# Designing a minibinder against a bacterial decarboxylase

The site on bacterial 2-oxo-4-hydroxy-4-carboxy-5-ureidoimidazoline decarboxylase poses a mixed chemical problem: its helices display tryptophan, methionine and alanines among charged side chains. A binder has to cover the nonpolar surface while leaving those charges paired or in water. Nothing here is measured in a lab; the structures are predicted, and each effect is judged from the computed interface.

Target sequence: MSEVLARWNGLPQEEAVLQILPCCGSKSWAATMASKRPLHDEAALLAASDETWRGLGKTDWLEAFESHPRIGEMPAEEVAGGQSSSWSAEEQQKASTPDEALQMALKWGNREYEQKFGRIFIVCATEKSASEILEILRRRLHNDQATELREASEEQRQIMHIRLKKWITG

Starting binder, 82 residues: MTEEQRRFYEAVRRVFERALEAGASEDELIEIHDRKVEEFVSLFARGLSPEERERLRQQAREMLRDMALSLLKEYLRRRRRR

Co-folded model of the target and the binder:
């Protein structure tokens, strides 16, 4: 068992919530995860995350989505912050590009997405180029509201897996 | 697409080209785009149902976005060949 996970299992509820919250950004998710303790290994942790995430409502999903920076707009104006901000920068590392036309296309795409769906575009950016992310964004712009909410939720779930794995190894 | 619509798009192409030559920012290009989409709808959606008008607006939005981005890409390529 990870030393981080073992220690977290033993924390008071309020402390456990605060420590795991950066992995998702939803307070309800973090509280439910802490209530499911003890979680005995990485597989149990990830399974509990999936169960908890799928059991949340739209408002909780939207809270989590709002915790992310826009894709392609980091690190130029990165806001100093805690662990969540550091992970966001790492997650977008391959998506950084000096190509001004591609930067503009992403900025334009983010604005179109926000105008259509009322929230920022959520994608698991790990190991994806700016070009690949733009292609995904343009495809998802054609989704209806319900389909896109489900797709954004699945991307968030994948981001949470990456963050939980980093968190317990750290 | 009608001949009048094609002439509209050709005119907008020139507007984007002039803006790029004048050093327009990304936000200025988007502002031009948004204004030209509404101008297109004003000229060509007269008498259409609300649903048809929205379909035409979406068509113009995508066409003009692709035009602006294509022109930006070409403009940046030309400036790098000094």
């Amino acid at each position: 068992m990870s030393e981080v996970l073992a220690r977290w299992n033993g924390l008071p509820q309020e402390e456990a919530v605060l420590q795991i919250l950066p992995c998702c950004g939803s307070k309800s998710w973090a509280a439910t995860m802490a209530s499911k303790r003890p979680l005995h290994d990485e597989a149990a942790l990830l399974a509990a995350s999936d169960e908890t995430w799928r059991g949340l409502g739209k408002t909780d999903w939207l809270e989590a989505f709002e915790s992310h920076p826009r894709i392609g707009e980091m690190p130029a104006e990165e806001v100093a912050g805690g662990q969540s901000s550091s992970w966001s920068a790492e997650e977008q590392q391959k998506a950084s590009t000096p190509d001004e036309a591609l930067q503009m296309a992403l900025k334009w795409g983010n604005r179109e997405y926000e105008q259509k769906f009322g929230r920022i575009f959520i994608v698991c950016a790990t190991e994806k180029s700016a070009s690949e992310i733009l292609e995904i964004l343009r495809r998802r712009l054609h989704n209806d509201q319900a389909t896109e909410l489900r797709e954004a939720s699945e991307e968030q779930r994948q981001i949470m897996h990456i963050r939980l794995k980093k968190w317990i190894t750290g | 697409m009608t001949e009048e619509q094609r002439r509209f798009y050709e005119a907008v192409r020139r507007v984007f080209e002039r803006a790029l030559e004048a050093g327009a920012s990304e936000d200025e290009l988007i502002e031009i785009h948004d204004r030209k989409v509404e101008e297109f709808v004003s000229l060509f959606a007269r008498g259409l149902s609300p649903e048809e008008r929205e379909r035409l607006r979406q068509q113009a939005r995508e066409m003009l976005r692709d035009m602006a981005l294509s022109l930006l890409k070409e403009y940046l390529r030309r400036r790098r060949r000094r």

The binder meets the site with its second and third helices. Each step makes replacements in the best design so far.

Step 1. L29D+L69F changes a helix 2 leucine that grazes target M104 and W108, and a helix 3 leucine seated against target M104, A105 and W108. Predicted affinity is far lower, and the binder cannot be placed reliably. A charge beside nonpolar surface or an oversized ring could each be responsible.

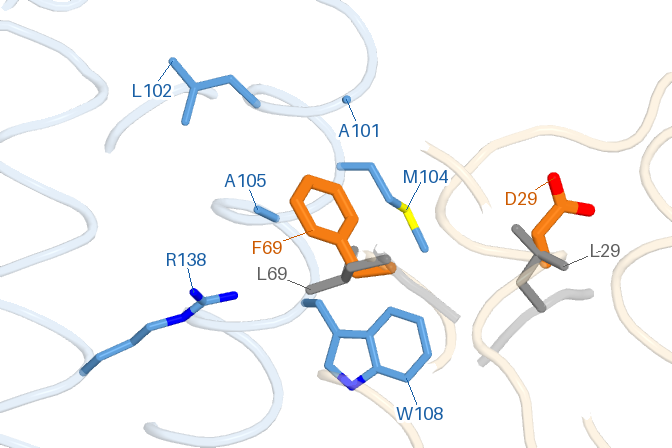
L29D+L69F is overlaid on the earlier pose near target M104, A105 and W108, with old side chains gray, new ones orange and target residues blue. Here and below, any dashes link polar atoms that lie close in one sampled model; the text follows the consensus of the predictions, so the two can differ.

Step 2. L29P alone replaces the leucine that skims target M104 and W108. The variant is a much poorer predicted binder, with no dependable docking. Proline lacks a backbone NH and probably disturbs helix 2 here.

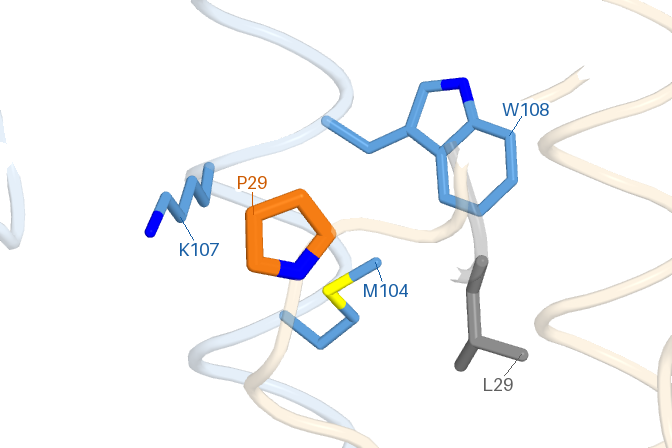
L29P is overlaid on the earlier pose beside target M104, K107 and W108.

Step 3. E26Y+L76N replaces a helix 2 glutamate that touches target M104 and pairs with K107, and a helix 3 leucine resting on target E100 and A101. The pair is expected to hurt badly. With the complex now uncertain, contacts cannot apportion the blame.

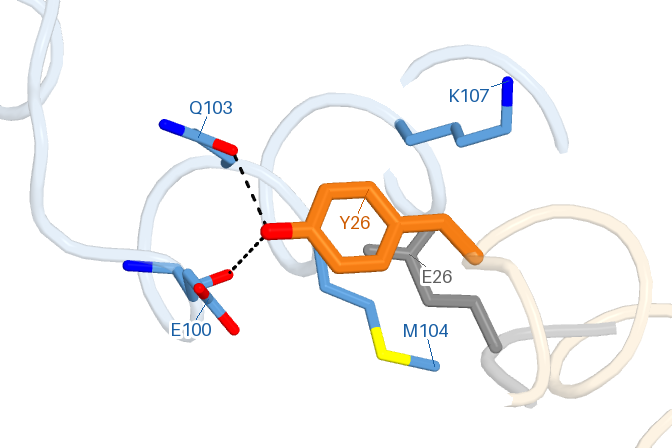
E26Y is shown with target E100, M104 and K107.

Step 4. K73I replaces a helix 3 lysine lying against target A101. Predicted affinity is much lower, and no convincing arrangement emerges. A rigid, branched side chain may fit less well than flexible lysine, though the original contact hardly explains so large a loss.

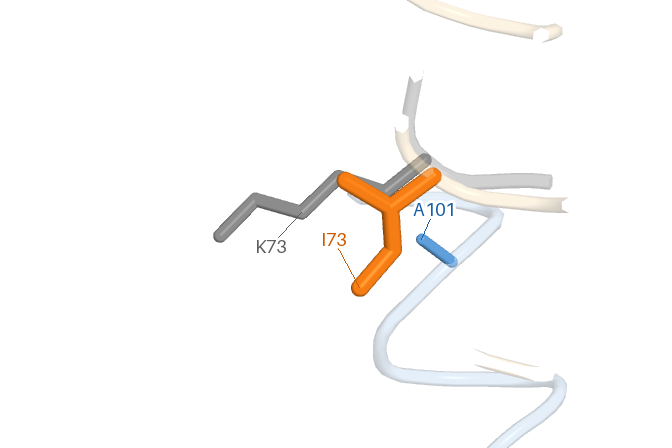
K73I appears beside target A101.

Step 5. L76P changes the leucine over target E100 and A101. This is a poorer predicted binder whose position is uncertain, plausibly because proline distorts helix 3.

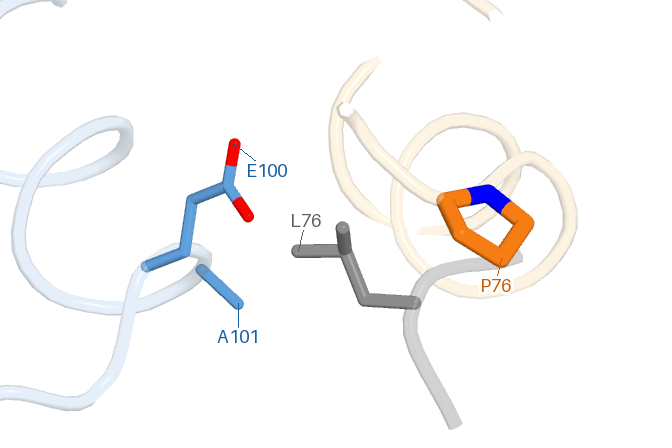
L76P is shown with target E100 and A101.

Step 6. L69M puts methionine where leucine meets target M104, A105 and W108. Predicted affinity is lower. Methionine reaches the same residues, so the difference may lie in leucine's shape or lesser flexibility.

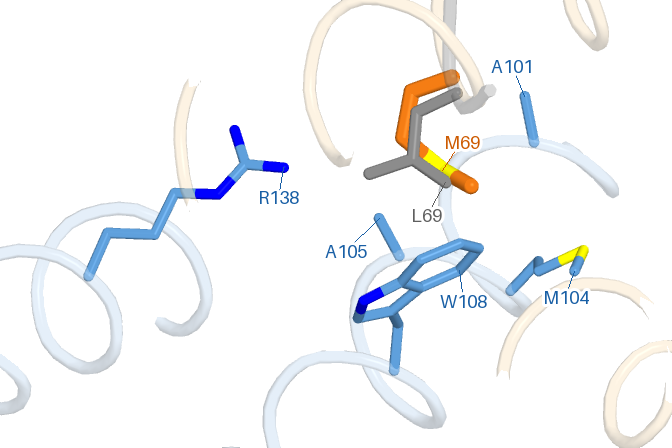
L69M appears with target M104, A105 and W108.

Step 7. R61H replaces a helix 3 arginine in marginal contact with target E112. It is expected to hurt. Histidine only brushes target E112 and Q115, although binder D34 gains a hydrogen bond to Q115. Losing positive charge near E112 may be the cost.

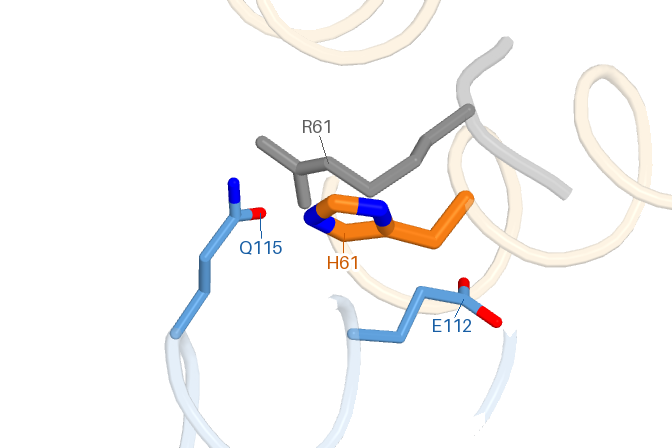
R61H is drawn beside target E112 and Q115.

Step 8. E26P removes the glutamate that contacts target M104 and forms a salt bridge with K107. Predicted affinity is about the same. Proline touches both residues without the bridge, which therefore seems dispensable. Its location near the start of helix 2 may make proline tolerable.

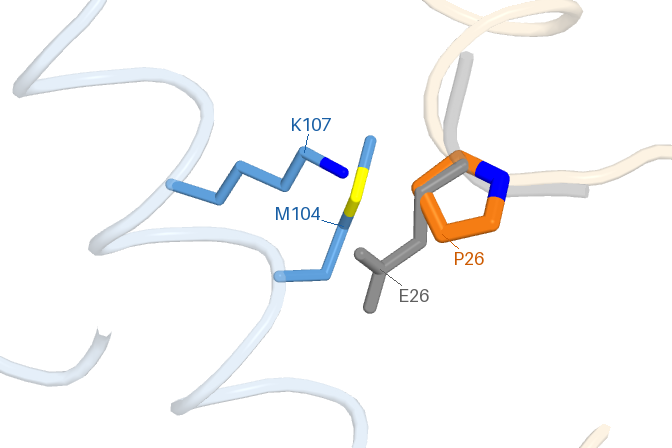
E26P is shown with target M104 and K107.

Step 9. E26W+L76Y puts aromatic rings in place of the glutamate by target M104 and K107 and the leucine by target E100 and A101. Predicted binding is essentially unchanged, so the starting design stays. W26 reaches target M104, K107 and W108, while Y76 keeps only E100 and binder I30 loses M104. Gains and losses may cancel.

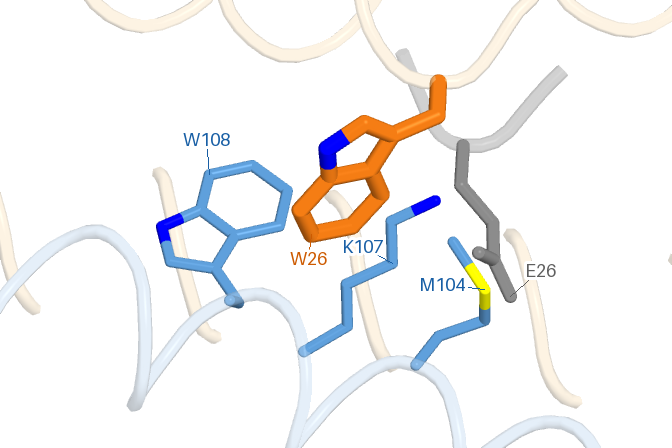
E26W appears with target M104, K107 and W108.

Step 10. L72Y enlarges a helix 3 leucine that rests on target M104. Predicted affinity is higher, and this becomes the best design so far. Tyrosine spans target A101 and M104, and binder E26 settles against target K107. The longer ring probably covers the nonpolar surface more fully.

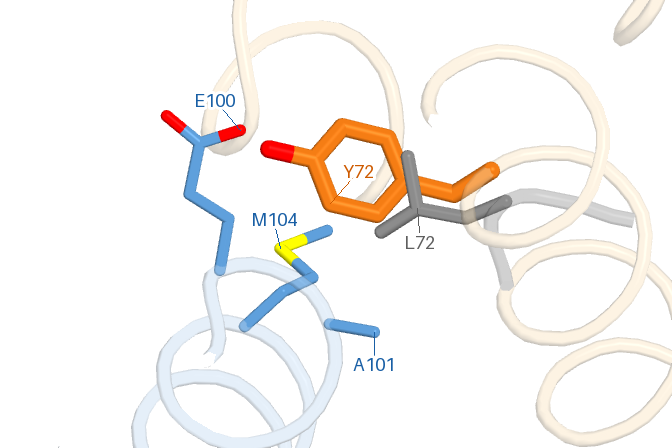
L72Y is drawn with target E100, A101 and M104.

Step 11. E26Y, now alone, replaces the glutamate lying against target M104 and paired with K107. The result is a far poorer predicted binder with no reliable placement. Neither lost charge nor bulk readily explains this, since the proline and tryptophan variants are tolerated in the starting design.

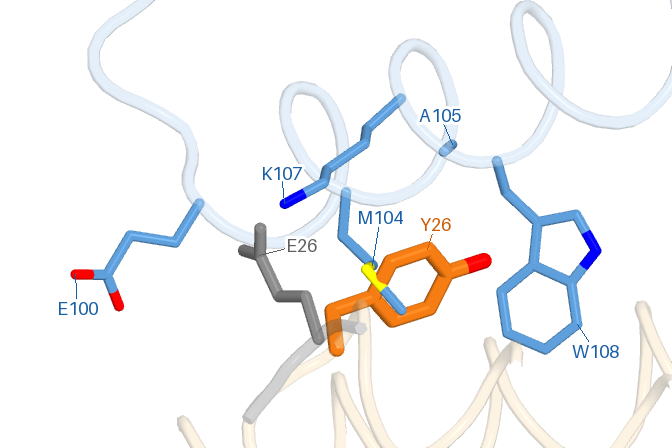
E26Y is overlaid on the earlier pose near target M104, K107 and W108.

Step 12. E26D+Q58F shortens that same glutamate and replaces a helix 3 glutamine with no lasting target contact. Together they are expected to help, and both are carried forward. D26 preserves the glutamate's contacts, while F58 reaches target L141 and H142. Binder L29 now leans on target W108, binder H33 hydrogen-bonds to it, and binder R61 lies against target E112. The phenylalanine patch is a plausible cause, but this step does not separate the replacements.

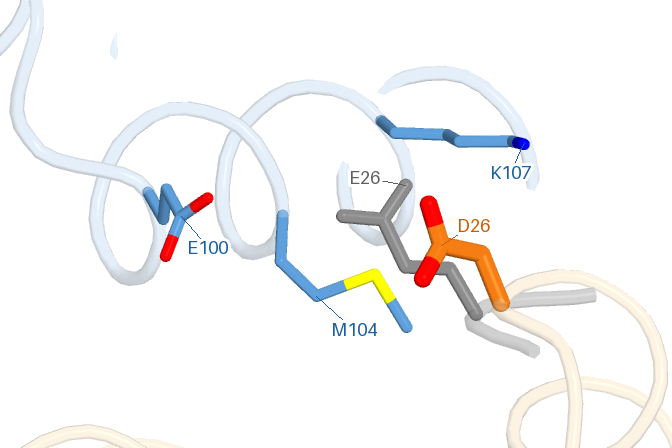
E26D is shown with target E100, M104 and K107.

Step 13. H33Y+Y72N changes the helix 2 histidine that touches and hydrogen-bonds to target W108, and the tyrosine covering target A101 and M104. Predicted affinity is far lower. Y33 meets W108 without the hydrogen bond, N72 scarcely reaches M104, and binder R61 loses a salt bridge to target E112. Either replacement could contribute by loosening the fit.

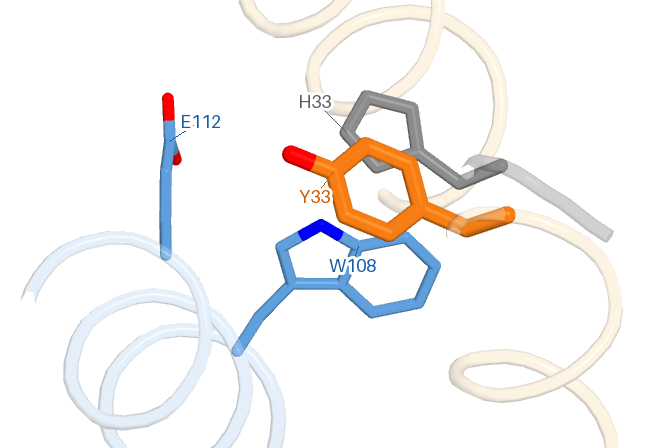
H33Y appears beside target W108 and E112.

Step 14. I30V trims a helix 2 isoleucine that contacts target M104, W108 and R111. It makes a poorer predicted binder. Valine keeps W108 and R111 but misses M104, and binder R61 eases away from target E112. New polar links, from binder D34 to target Q115 and binder R79 to target E100, apparently cannot offset the reduced packing.

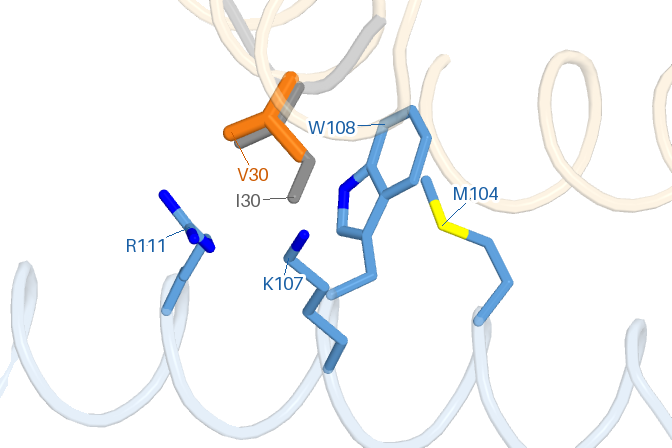
I30V is drawn with target M104, W108 and R111.

Step 15. F58Q+Y72I removes the ring on target L141 and H142 and the ring on target A101 and M104. The combination is expected to hurt greatly. Q58 merely grazes H142, and I72 retains only M104. Binder L29 also loses target M104 and W108, and binder H33 its hydrogen bond, suggesting that the loosening spreads to helix 2.

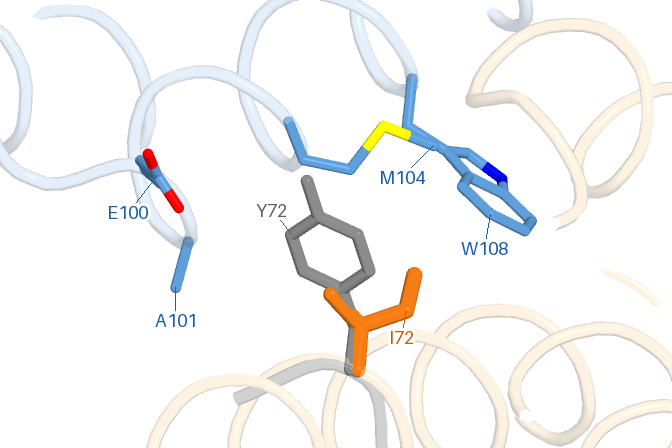
Y72I is shown with target A101, M104 and W108.

Step 16. Y72I alone replaces the tyrosine over target A101 and M104. Predicted affinity is lower. Isoleucine misses A101, as the original leucine does, which points to reach as tyrosine's advantage. The loss is milder than in step 15, implying that F58 makes its own contribution.

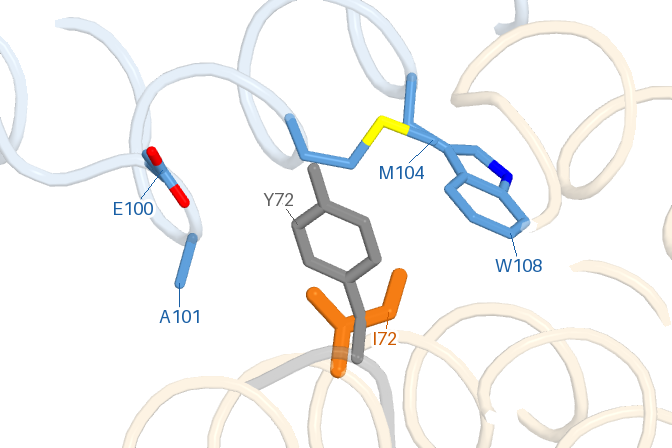
Y72I appears near target E100, A101 and M104.

Step 17. Y72N+R80Q changes that tyrosine and a helix 3 arginine paired with target E100. This variant is a poorer predicted binder. N72 touches only target M104, Q80 has no stable partner, and binder L29, I30 and H33 shed contacts. Reduced coverage and the lost bridge may both matter. The heavier loss in step 13 hints that H33Y does harm of its own.

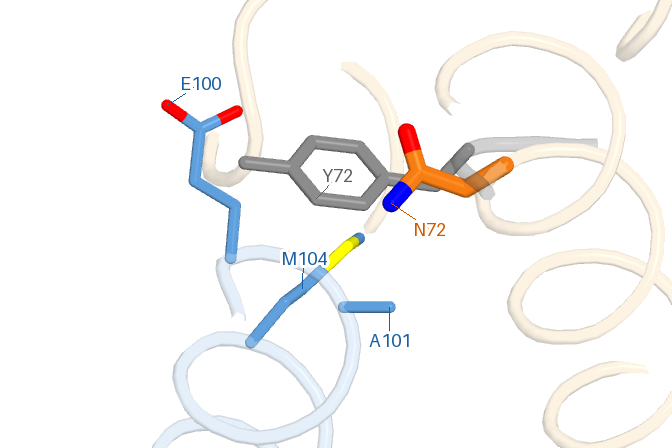
Y72N is drawn with target E100, A101 and M104.

Step 18. R65M replaces a helix 3 arginine that lies against target W108, forms a salt bridge with target E112 and sits near target R138. Predicted affinity is higher, and the replacement is kept. Methionine contacts all of these residues, while binder F58 gains target K116 and binder R61 shifts toward target Q115. Relief of repulsion from R138 probably outweighs the lost bridge, even though binder I30 loses target M104 and binder H33 its hydrogen bond.

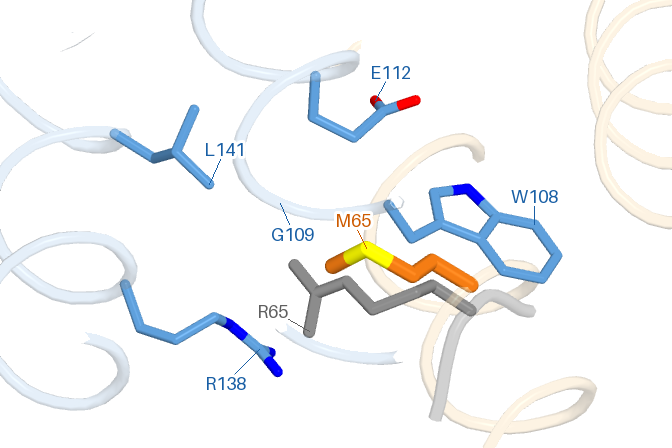
R65M is shown with target W108, E112 and R138.

The best design overall carries E26D+Q58F+R65M+L72Y. It is a far better predicted binder than the start, with a confidently modelled interface.

Final sequence: MTEEQRRFYEAVRRVFERALEAGASDDELIEIHDRKVEEFVSLFARGLSPEERERLRFQAREMLMDMALSLYKEYLRRRRRR

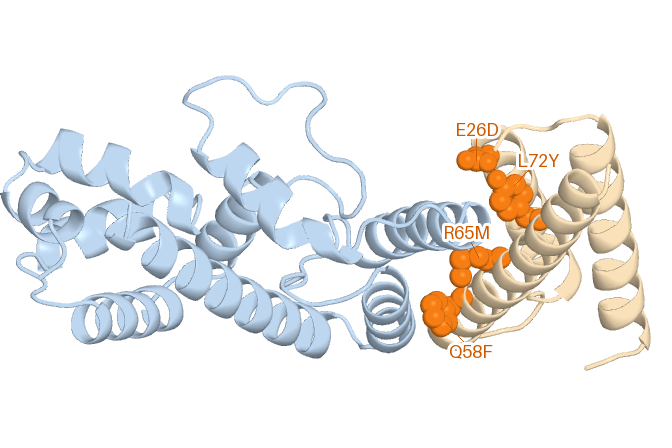
The whole final complex shows the target in pale blue and the binder in pale orange, with side chains changed from the start as orange spheres.

For this target, the predictions favor close nonpolar coverage of its M104 and W108, supplied by binder L29, I30, H33, A68 and L69. Shape seems to count: leucine does better than methionine at 69, and isoleucine better than valine at 30. They also favor aromatic rings at both ends of the patch, with Y72 reaching target A101 and F58 reaching target K116, L141 and H142. At 65, beside target R138, neutral methionine is preferred to arginine.

Around this core, the final model pairs binder D26 and D27 with target K107, R61 with target E112, E62 and D66 with target R138, and R79 with target E100, though most of these pairs are not tested individually and the charge at 26 appears optional. The predictions favor keeping binder R61 and K73, and avoiding proline at 29 or 76, tyrosine at 26, and shorter side chains in place of the rings at 58 and 72.